# Reading an Antibody Interface on a PLAT Domain, One Mutant at a Time

One lysine stands out on this target: a positive charge in the middle of a strand that is otherwise almost all greasy. The target is a PLAT domain-containing protein from Bacillota, and the binder is an antibody Fv with a heavy and a light chain.

Target sequence: MSAILPQINDQFYFIDKLVVIVKVFLNFQLAKVRYILSVETFIVDINVLKLDADYSSSISIKLLGVEGS

Starting design: VH: QVQLVQSGGEVKKPGASVKVSCKASGYTFTDYFFSWVRQAPGQGLEWMGWIHSDPDYKKYAQKVQGRVSMTIDTHTSTANMELRSLRSDDTAVYYCAKSVDKDDDRYYSDVLKVWGQGTTVTVSS VL: DVVMTQSPLSLPVTLGQPASISCRSSQSLPEYIAYISRSWFQQRPGQSPRRLIYKLSNLDSGVPDRFSGSGSGTDFTLKISRVEAEDVGVYYCMQVINGSITFGGGTKVEIK

The two are predicted to dock like this:
């Protein structure tokens, strides 16, 4: 399977907003990201990062640091 | 060289809580993971969770979810793990382990490279 | 809910002979991610675990080159080309899957 490997400074959609890759923890399948105009970072599962905005569904994506529930 | 030194062993009664500390020395990087791994007598290794150096980011193993809290003080490089509502099957040696950033990282975050000496927690009635 | 199935559970070996320990993950990952997420650990009696191999096949510093790691798909293997007395202990495979760390059940290596 050809997977997109996110790189530092790449931009992806997290749900409906763009984030910038700050660091990749690829062996954990995680990335540290920030919103475009923010200095504040957070960690997400790389599988929730998309090339297109997702505005068509309920937010059900788990976030690292939101207690995995 | 990173070295991890853990707090001393503990004897607890069922229903109590225990807090194990782990202090790192020799650290130079900003992004790292502390992990906690336990080993019951005669048993294998069981991962309990990790906490990132940004302490809002943590993940717990499902088996201990709801009973465990992990914290880190990045100024002193000290990680703490608290396990509540202790049962006899929580009797184990509790290890901390820390990642170390490597210069040859191709998106690789070091994991479980440096281990503490272990802390024996005995839960008995 | 990932299971790491490690075999054999006990491995008696004659000194100087090869040993092989296998591990199978119940969940697959893309090949490159699987490769970088796999490690092997050694635990001698009464000691903390020691990492031997990271990224499937990379030896940690100070680990003898008689140890090697390999694998593909859901399966990966630790080999010792010539077992020495100091190799006695319990060996654990490990993989990171979806941010969680999972160990195999362990393989006890002993001299027969």

That lysine is K23, in the strand I21 V22 K23 V24 F25. Beside it lie L30, K32 and I43, and the loop L26 N27 F28. A binder here has to cover oily surface and also answer positive charge. Binder residues are always labelled heavy or light; any residue without a label belongs to the target. Numbering runs sequentially along each chain, not by an antibody scheme.

Nothing here was measured in a laboratory: the structures are computed, and each effect is called from a prediction model's own rating of the interface.

## 1. Light I36H + light I97V

In the light chain's first loop (CDR-L1), I36 touches L26 and N27. In CDR-L3, I97 only grazes Q29. What happens when the first becomes histidine and the second a smaller valine?

Prediction: the effect is positive, and this mutant becomes the best design so far. Light H36 still rests on L26, and its backbone now hydrogen-bonds to N27. Light V97 just brushes M1. The whole pose shifts, bringing heavy Y57 to L30 and heavy Y107 to L5, so the contacts don't show which replacement matters.

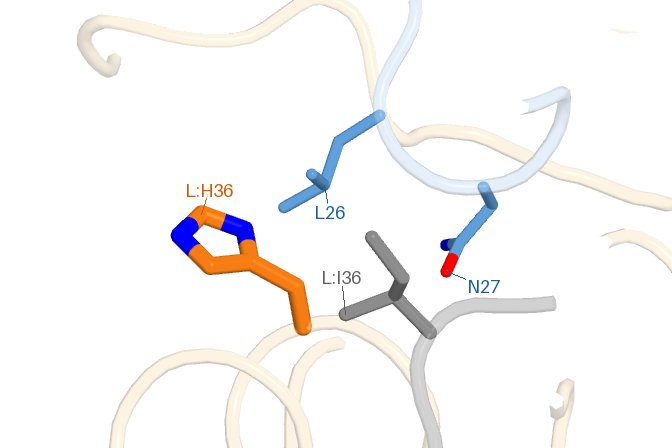
Light I36H with target residues L26 and N27; the old side chain is gray, the new one orange and the target's residues blue. Throughout, dashed lines are the polar contacts of just the one model drawn; the text goes by what most predictions agree on, which may be fewer bonds.

## 2. Heavy H52F + heavy Y57R + light I101F

Heavy H52 and heavy Y57 sit in CDR-H2. The first touches I43; the second touches L30 and I43, and its side chain hydrogen-bonds to the backbone of I43. Light I101, in CDR-L3, has no steady contact. How do two new phenylalanines and an arginine fare?

Prediction: the calculation favors the mutant, which becomes the best design so far. Heavy F52 spans F25, L30 and I43, light F101 reaches F28, and heavy R57 keeps every contact of the tyrosine. A likely reason is the extra aromatic surface against greasy residues, though the three replacements came together.

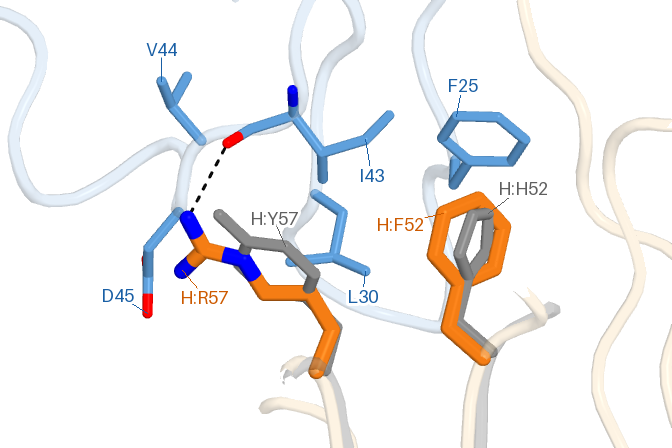
Heavy H52F and heavy Y57R with target residues F25, L30, I43, V44 and D45.

## 3. Heavy F33L + light V96I + light G99D

Heavy F33, in CDR-H1, lies against F25, F28 and L30. In CDR-L3, light V96 touches N27 and light G99 skims N27 and Q29. Can leucine stand in for the phenylalanine while the light chain takes a larger isoleucine and an acid?

Prediction: binding is predicted to weaken greatly, and the best design so far stays. The model no longer places the mutant reliably, so there are no new contacts to read. Leucine's lack of an aromatic ring may contribute, but the trial can't separate it from its two companions.

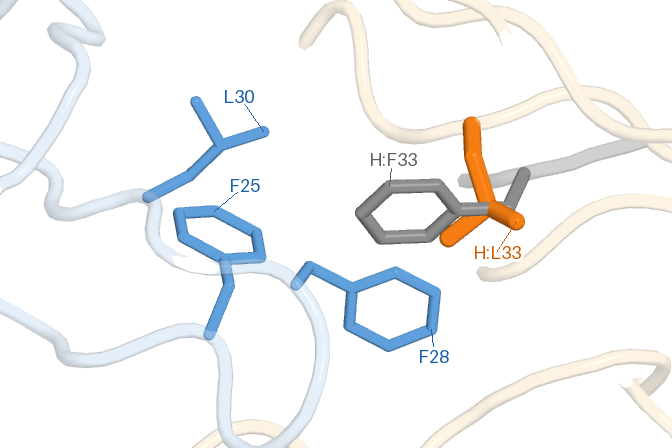
Heavy F33L with target residues F25, F28 and L30.

## 4. Heavy Y107L + heavy Y108D + light I33F + light F101Y

Two CDR-H3 tyrosines change here. Heavy Y107 covers L5, V24 and L26, and its side chain hydrogen-bonds to the backbone of P6. Heavy Y108 touches K23 and F25 and pairs backbone to backbone with V24 and L26. Light I33 touches L26, and light F101 touches F28. What does the exchange do?

Prediction: the mutant is disfavored by the calculation and is not carried forward. Heavy L107 only skims I8 and V24, and heavy D108 loses steady contact. Light F33 does add M1, and light Y101 hydrogen-bonds to the backbone of N27. The lost tyrosine contacts probably outweigh these gains.

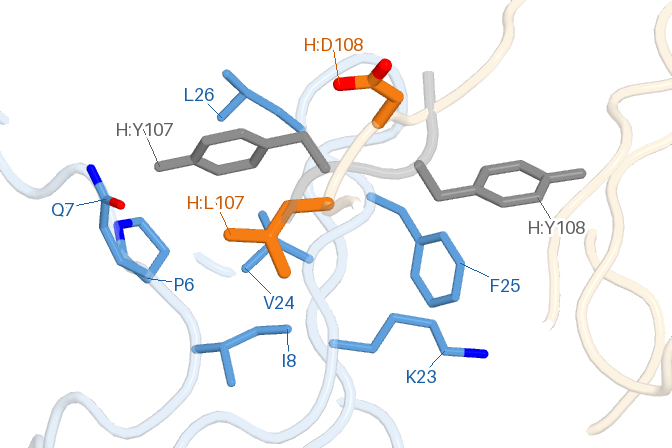
Heavy Y107L and heavy Y108D with target residues P6, Q7, I8, K23, V24, F25 and L26.

## 5. Heavy R57H + light N98G

Heavy R57 touches L30 and I43 and hydrogen-bonds through its side chain to the backbone of I43. Light N98, in CDR-L3, merely grazes Q29. Does histidine do the arginine's job, and does the asparagine side chain matter?

Prediction: predicted affinity hardly moves, and the best design so far is kept. Heavy H57 repeats all the arginine's contacts, and light G98 still grazes Q29. Both histidine and arginine are polar enough to keep that hydrogen bond, which may be why the change is neutral.

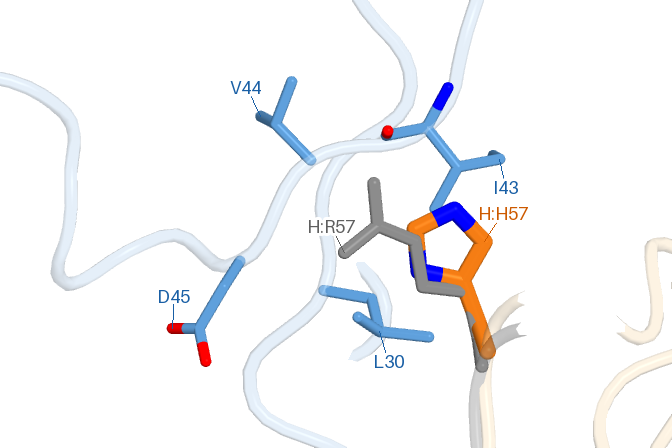
Heavy R57H with target residues L30, I43, V44 and D45.

## 6. Heavy F33R + heavy D101I + light H36K + light G99L

Heavy F33 again faces F25, F28 and L30. Heavy D101, in CDR-H3, forms a salt bridge with K23. Light H36 touches L26 and makes its backbone hydrogen bond to N27, while light G99 skims N27 and Q29. What if charge enters the greasy patch and leaves the lysine?

Prediction: the effect is strongly negative, and the best design so far stands. No trustworthy pose emerges, so the contacts can't assign blame. Arginine among greasy residues and the loss of a negative partner for K23 are both plausible causes.

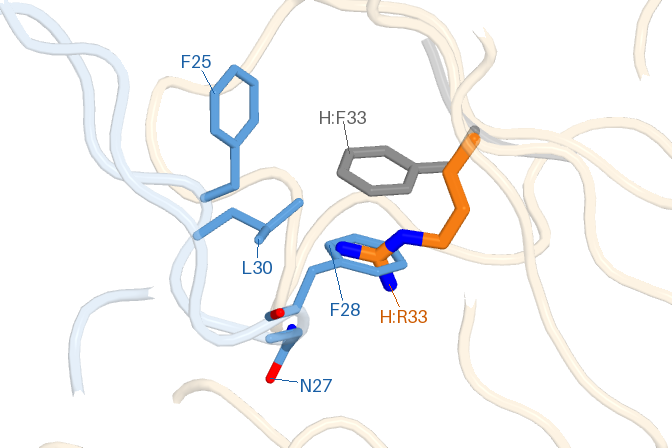
Heavy F33R, laid onto the earlier design's pose, with target residues F25, N27, F28 and L30.

## 7. Heavy D31A + light G99R

Heavy D31, in CDR-H1, forms salt bridges with K23 and K32 and touches F25. Light G99 has only its faint contact with N27 and Q29. Is a new arginine worth the loss of an acid?

Prediction: predicted affinity falls, and the mutant is set aside. Heavy A31 has no steady contact, while light R99 now touches F28 and Q29. Heavy W50 also loses L30, and light I33 loses L26. Alanine carries no charge to pair with the two lysines, a likely part of the cost.

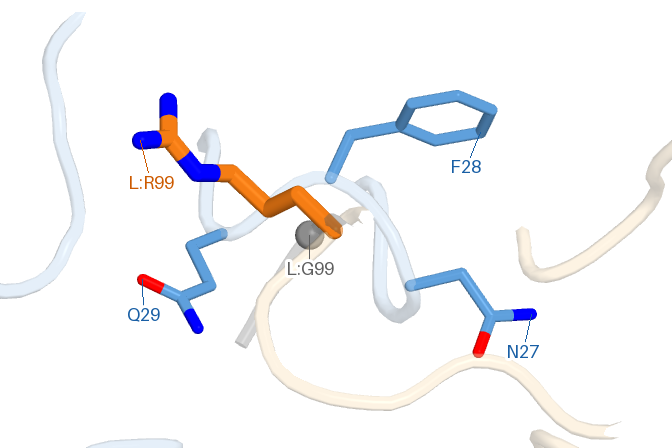
Light G99R with target residues N27, F28 and Q29.

## 8. Heavy R57N + heavy Y107F + heavy V111R + light G99N

Heavy R57 holds L30 and I43, including the hydrogen bond to I43. Heavy Y107 covers L5, V24 and L26 and hydrogen-bonds to the backbone of P6. Heavy V111, in CDR-H3, touches N27 and F28, and light G99 grazes N27 and Q29. How does the interface take all four replacements?

Prediction: the calculation disfavors the mutant by a wide margin, and the best design so far is unchanged. Heavy N57 keeps only I43. Heavy F107 keeps its greasy contacts but not the hydrogen bond, heavy R111 lies against F25 and F28, and light N99 hydrogen-bonds to the backbone of F28. One plausible cost is the charge at heavy 111 beside greasy residues, but nothing isolates it.

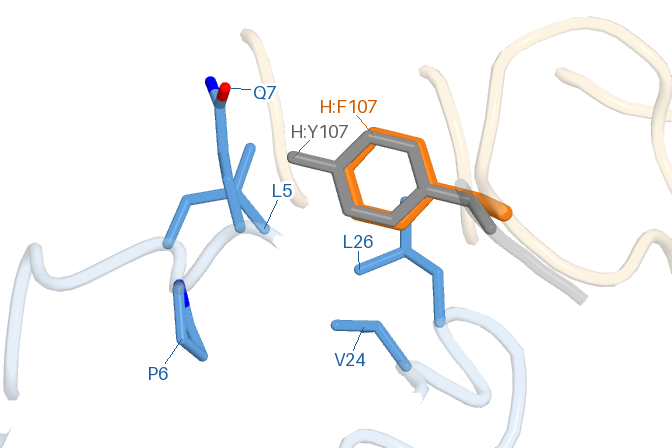
Heavy Y107F with target residues L5, P6, Q7, V24 and L26.

## 9. Heavy F52V + light N98S

Heavy F52 spans F25, L30 and I43; light N98 grazes Q29. Is valine, also greasy but much smaller, enough at heavy 52?

Prediction: binding is predicted to weaken severely, so the mutant is dropped. Heavy V52 reaches only I43, while light S98 grazes Q29 just as before. The likelier culprit is therefore valine's small size, though the two replacements were not tested apart.

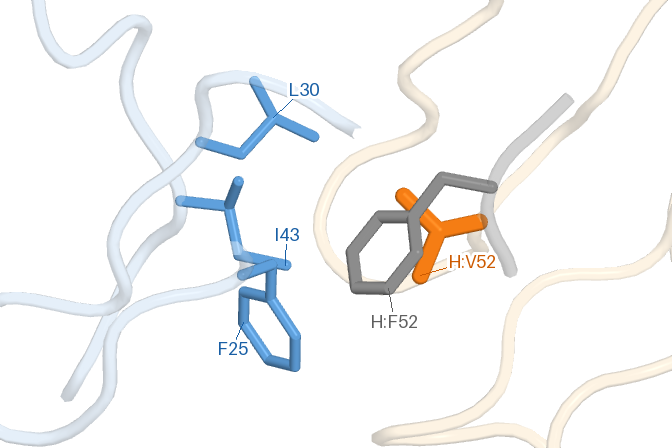
Heavy F52V with target residues F25, L30 and I43.

## 10. Heavy R57F + heavy R106F + light Y32F + light N98G

Heavy R57 touches L30 and I43 and hydrogen-bonds to the backbone of I43. Heavy R106, in CDR-H3, has a hydrogen bond to Q7. Light Y32, in CDR-L1, touches L5, and light N98 grazes Q29. What do three phenylalanines and a glycine bring?

Prediction: the predicted effect is positive, and the mutant becomes the best design so far. Heavy F106 now spreads over P6, Q7, I8, I21, V22, K23 and V24, with a backbone pairing to V24. Heavy F57 adds V44 and light F32 adds L26, but heavy D31 loses its salt bridge with K23. Greasy aromatic cover probably outweighs that loss; the share of each replacement is unknown.

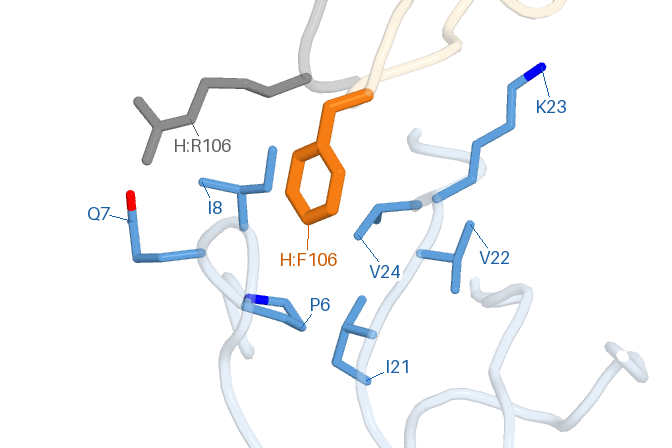
Heavy R106F with target residues P6, Q7, I8, I21, V22, K23 and V24.

## 11. Heavy F57L + heavy D103N + light P30N + light F32Y

Heavy F57 touches L30, I43 and V44, and light F32 touches L5 and L26. Heavy D103 only skims K23, and light P30 only skims A3. Does leucine serve at heavy 57 alongside three more polar or neutral changes?

Prediction: predicted affinity drops sharply, and the best design so far remains. The pose is too uncertain to give contacts. Leucine offers less surface than phenylalanine, which may matter, but the result belongs to all four replacements.

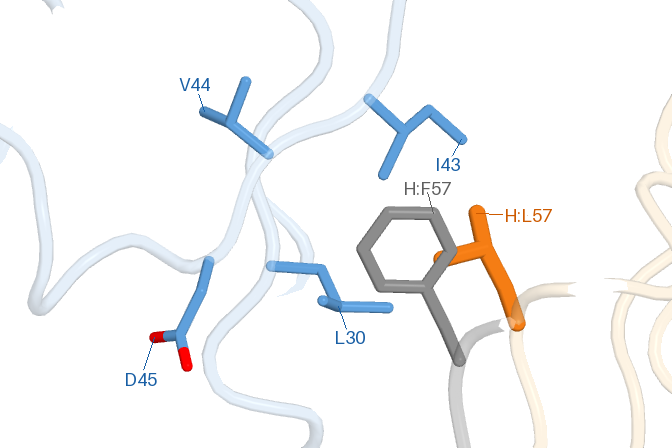
Heavy F57L with target residues L30, I43, V44 and D45.

## 12. Heavy F57Y + heavy Y107A + light G99T

Heavy F57 lies on L30, I43 and V44. Heavy Y107 covers L5, V24 and L26 and hydrogen-bonds to the backbone of P6. Light G99 skims N27 and Q29. Which way does this combination tip?

Prediction: the effect is negative, and the mutant is not kept. Heavy Y57 trades V44 for a hydrogen bond to the backbone of I43, and light T99 gains F28. Heavy A107, however, only grazes V24, and heavy W50 loses L30. Alanine is probably too small to replace the tyrosine.

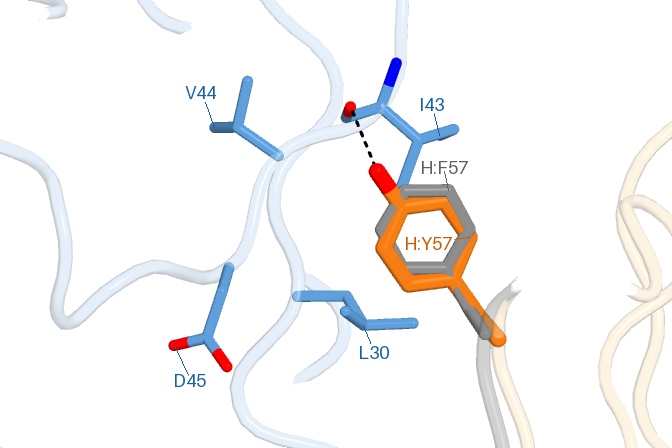
Heavy F57Y with target residues L30, I43, V44 and D45.

## 13. Heavy F57P + heavy D105V + light V96I

Heavy F57 has the same three contacts, L30, I43 and V44. Heavy D105, in CDR-H3, skims K23, and light V96 touches N27. What follows from proline, valine and isoleucine here?

Prediction: the calculation strongly disfavors the mutant, and the best design so far holds. Again no dependable pose is available. Proline lacks the aromatic ring that covers this patch, one possible reason among three replacements.

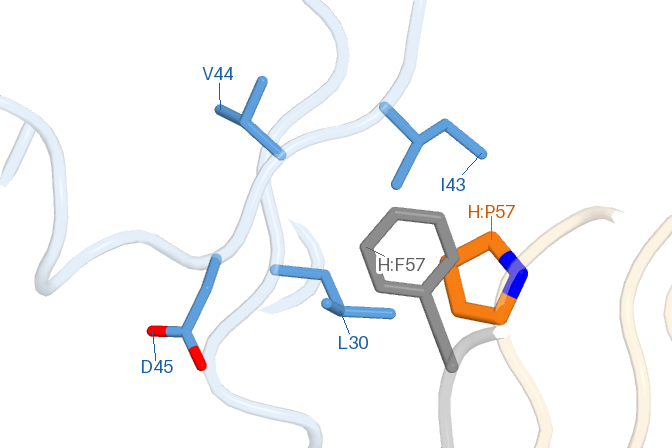
Heavy F57P with target residues L30, I43, V44 and D45.

## 14. Heavy F57I + light F32N + light V97S

Heavy F57 still covers L30, I43 and V44, and light F32 covers L5 and L26. Light V97 has no steady contact. Can isoleucine, asparagine and serine take over?

Prediction: a large loss of affinity is predicted, and the mutant goes no further. The model gives no pose firm enough to interpret. Polar asparagine is a poor match for L5 and L26, which may add to the loss of the ring at heavy 57.

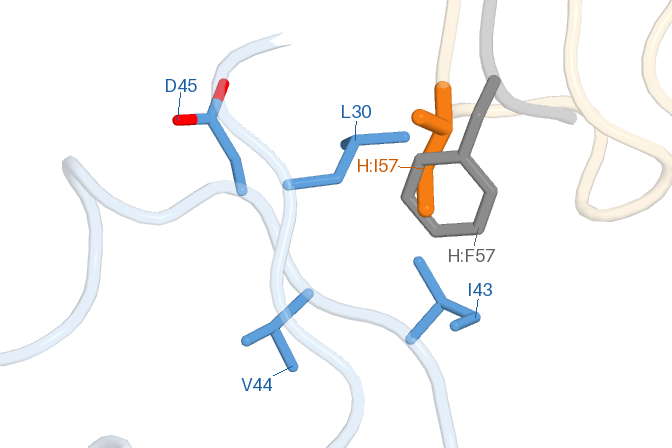
Heavy F57I with target residues L30, I43, V44 and D45.

## 15. Heavy W50S + heavy S109G

Heavy W50, in CDR-H2, lies against F28 and L30. Heavy S109, in CDR-H3, hydrogen-bonds to N27 through its backbone. How much rests on each side chain?

Prediction: binding is predicted to weaken greatly, and the best design so far is retained. Heavy S50 has no steady contact, whereas heavy G109 keeps the backbone hydrogen bond. The pose shifts, and heavy F57 loses V44. The small, polar serine cannot replace tryptophan's greasy surface, the likelier cause.

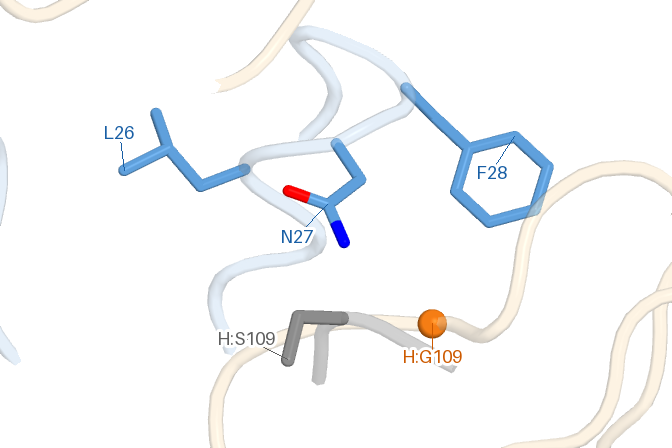
Heavy S109G with target residues L26, N27 and F28.

## 16. Heavy D103P + light H36R + light G98Q

Heavy D103 skims K23, and light G98 grazes Q29. Light H36 touches L26 and hydrogen-bonds to N27 through its backbone. Do these rim positions care which side chain they carry?

Prediction: there is next to no predicted change, and the mutant does not displace the best design so far. All three positions keep their earlier contacts, although heavy Y108 loses K23. The hydrogen bond at light 36 comes from the backbone, which may explain why arginine is tolerated.

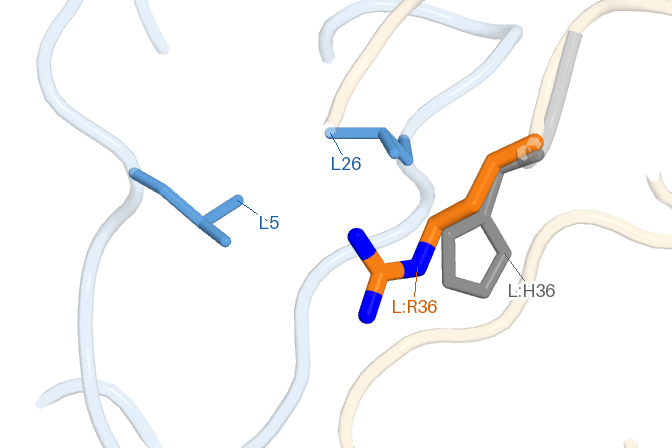
Light H36R with target residues L5 and L26.

## The design that stands

The overall best is the mutant from trial 10, which carries the gains of trials 1 and 2. It is predicted to be far better than the starting design, with moderate confidence in its interface.

Final design: VH: QVQLVQSGGEVKKPGASVKVSCKASGYTFTDYFFSWVRQAPGQGLEWMGWIFSDPDFKKYAQKVQGRVSMTIDTHTSTANMELRSLRSDDTAVYYCAKSVDKDDDFYYSDVLKVWGQGTTVTVSS VL: DVVMTQSPLSLPVTLGQPASISCRSSQSLPEFIAYHSRSWFQQRPGQSPRRLIYKLSNLDSGVPDRFSGSGSGTDFTLKISRVEAEDVGVYYCMQVVGGSFTFGGGTKVEIK

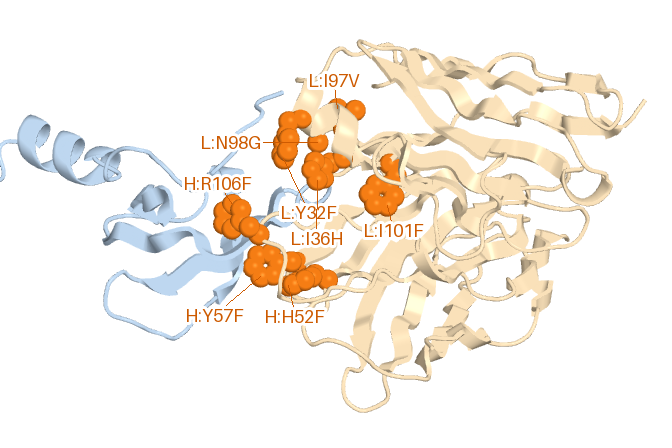
The whole final complex, with the target pale blue, the binder pale orange and the side chains that differ from the start as orange spheres.

## What this target wants from a binder

The predictions favor broad aromatic cover over the greasy surface. Heavy F33, W50 and F52 together cover F25, F28, L30 and I43, and every smaller or charged replacement tried there belongs to a mutant that loses badly. Heavy 57 is more forgiving: tyrosine, arginine, histidine and phenylalanine all keep L30 and I43, while leucine, isoleucine, proline and asparagine appear only in heavy losses, always with companions.

In CDR-H3, the predictions favor phenylalanine at heavy 106, across the strand from I21 to V24, and tyrosine at heavy 107, where greasy contact comes with a hydrogen bond to P6. Leucine, alanine and phenylalanine at 107 all sit in losing mutants. An acid at heavy 31 suits K23 and K32, and heavy D101 probably helps with K23, though its one test is clouded by other changes.

On the light chain, an aromatic residue at 32 suits L5 and L26. Positions 36 and 98 tolerate several side chains. Every replacement of light G99 falls in a losing mutant, so leaving it alone is prudent, though none was tested by itself.

What to avoid, by these predictions, is charge facing F25 and F28, small side chains where a ring covers the surface, and the loss of acids near the lysines.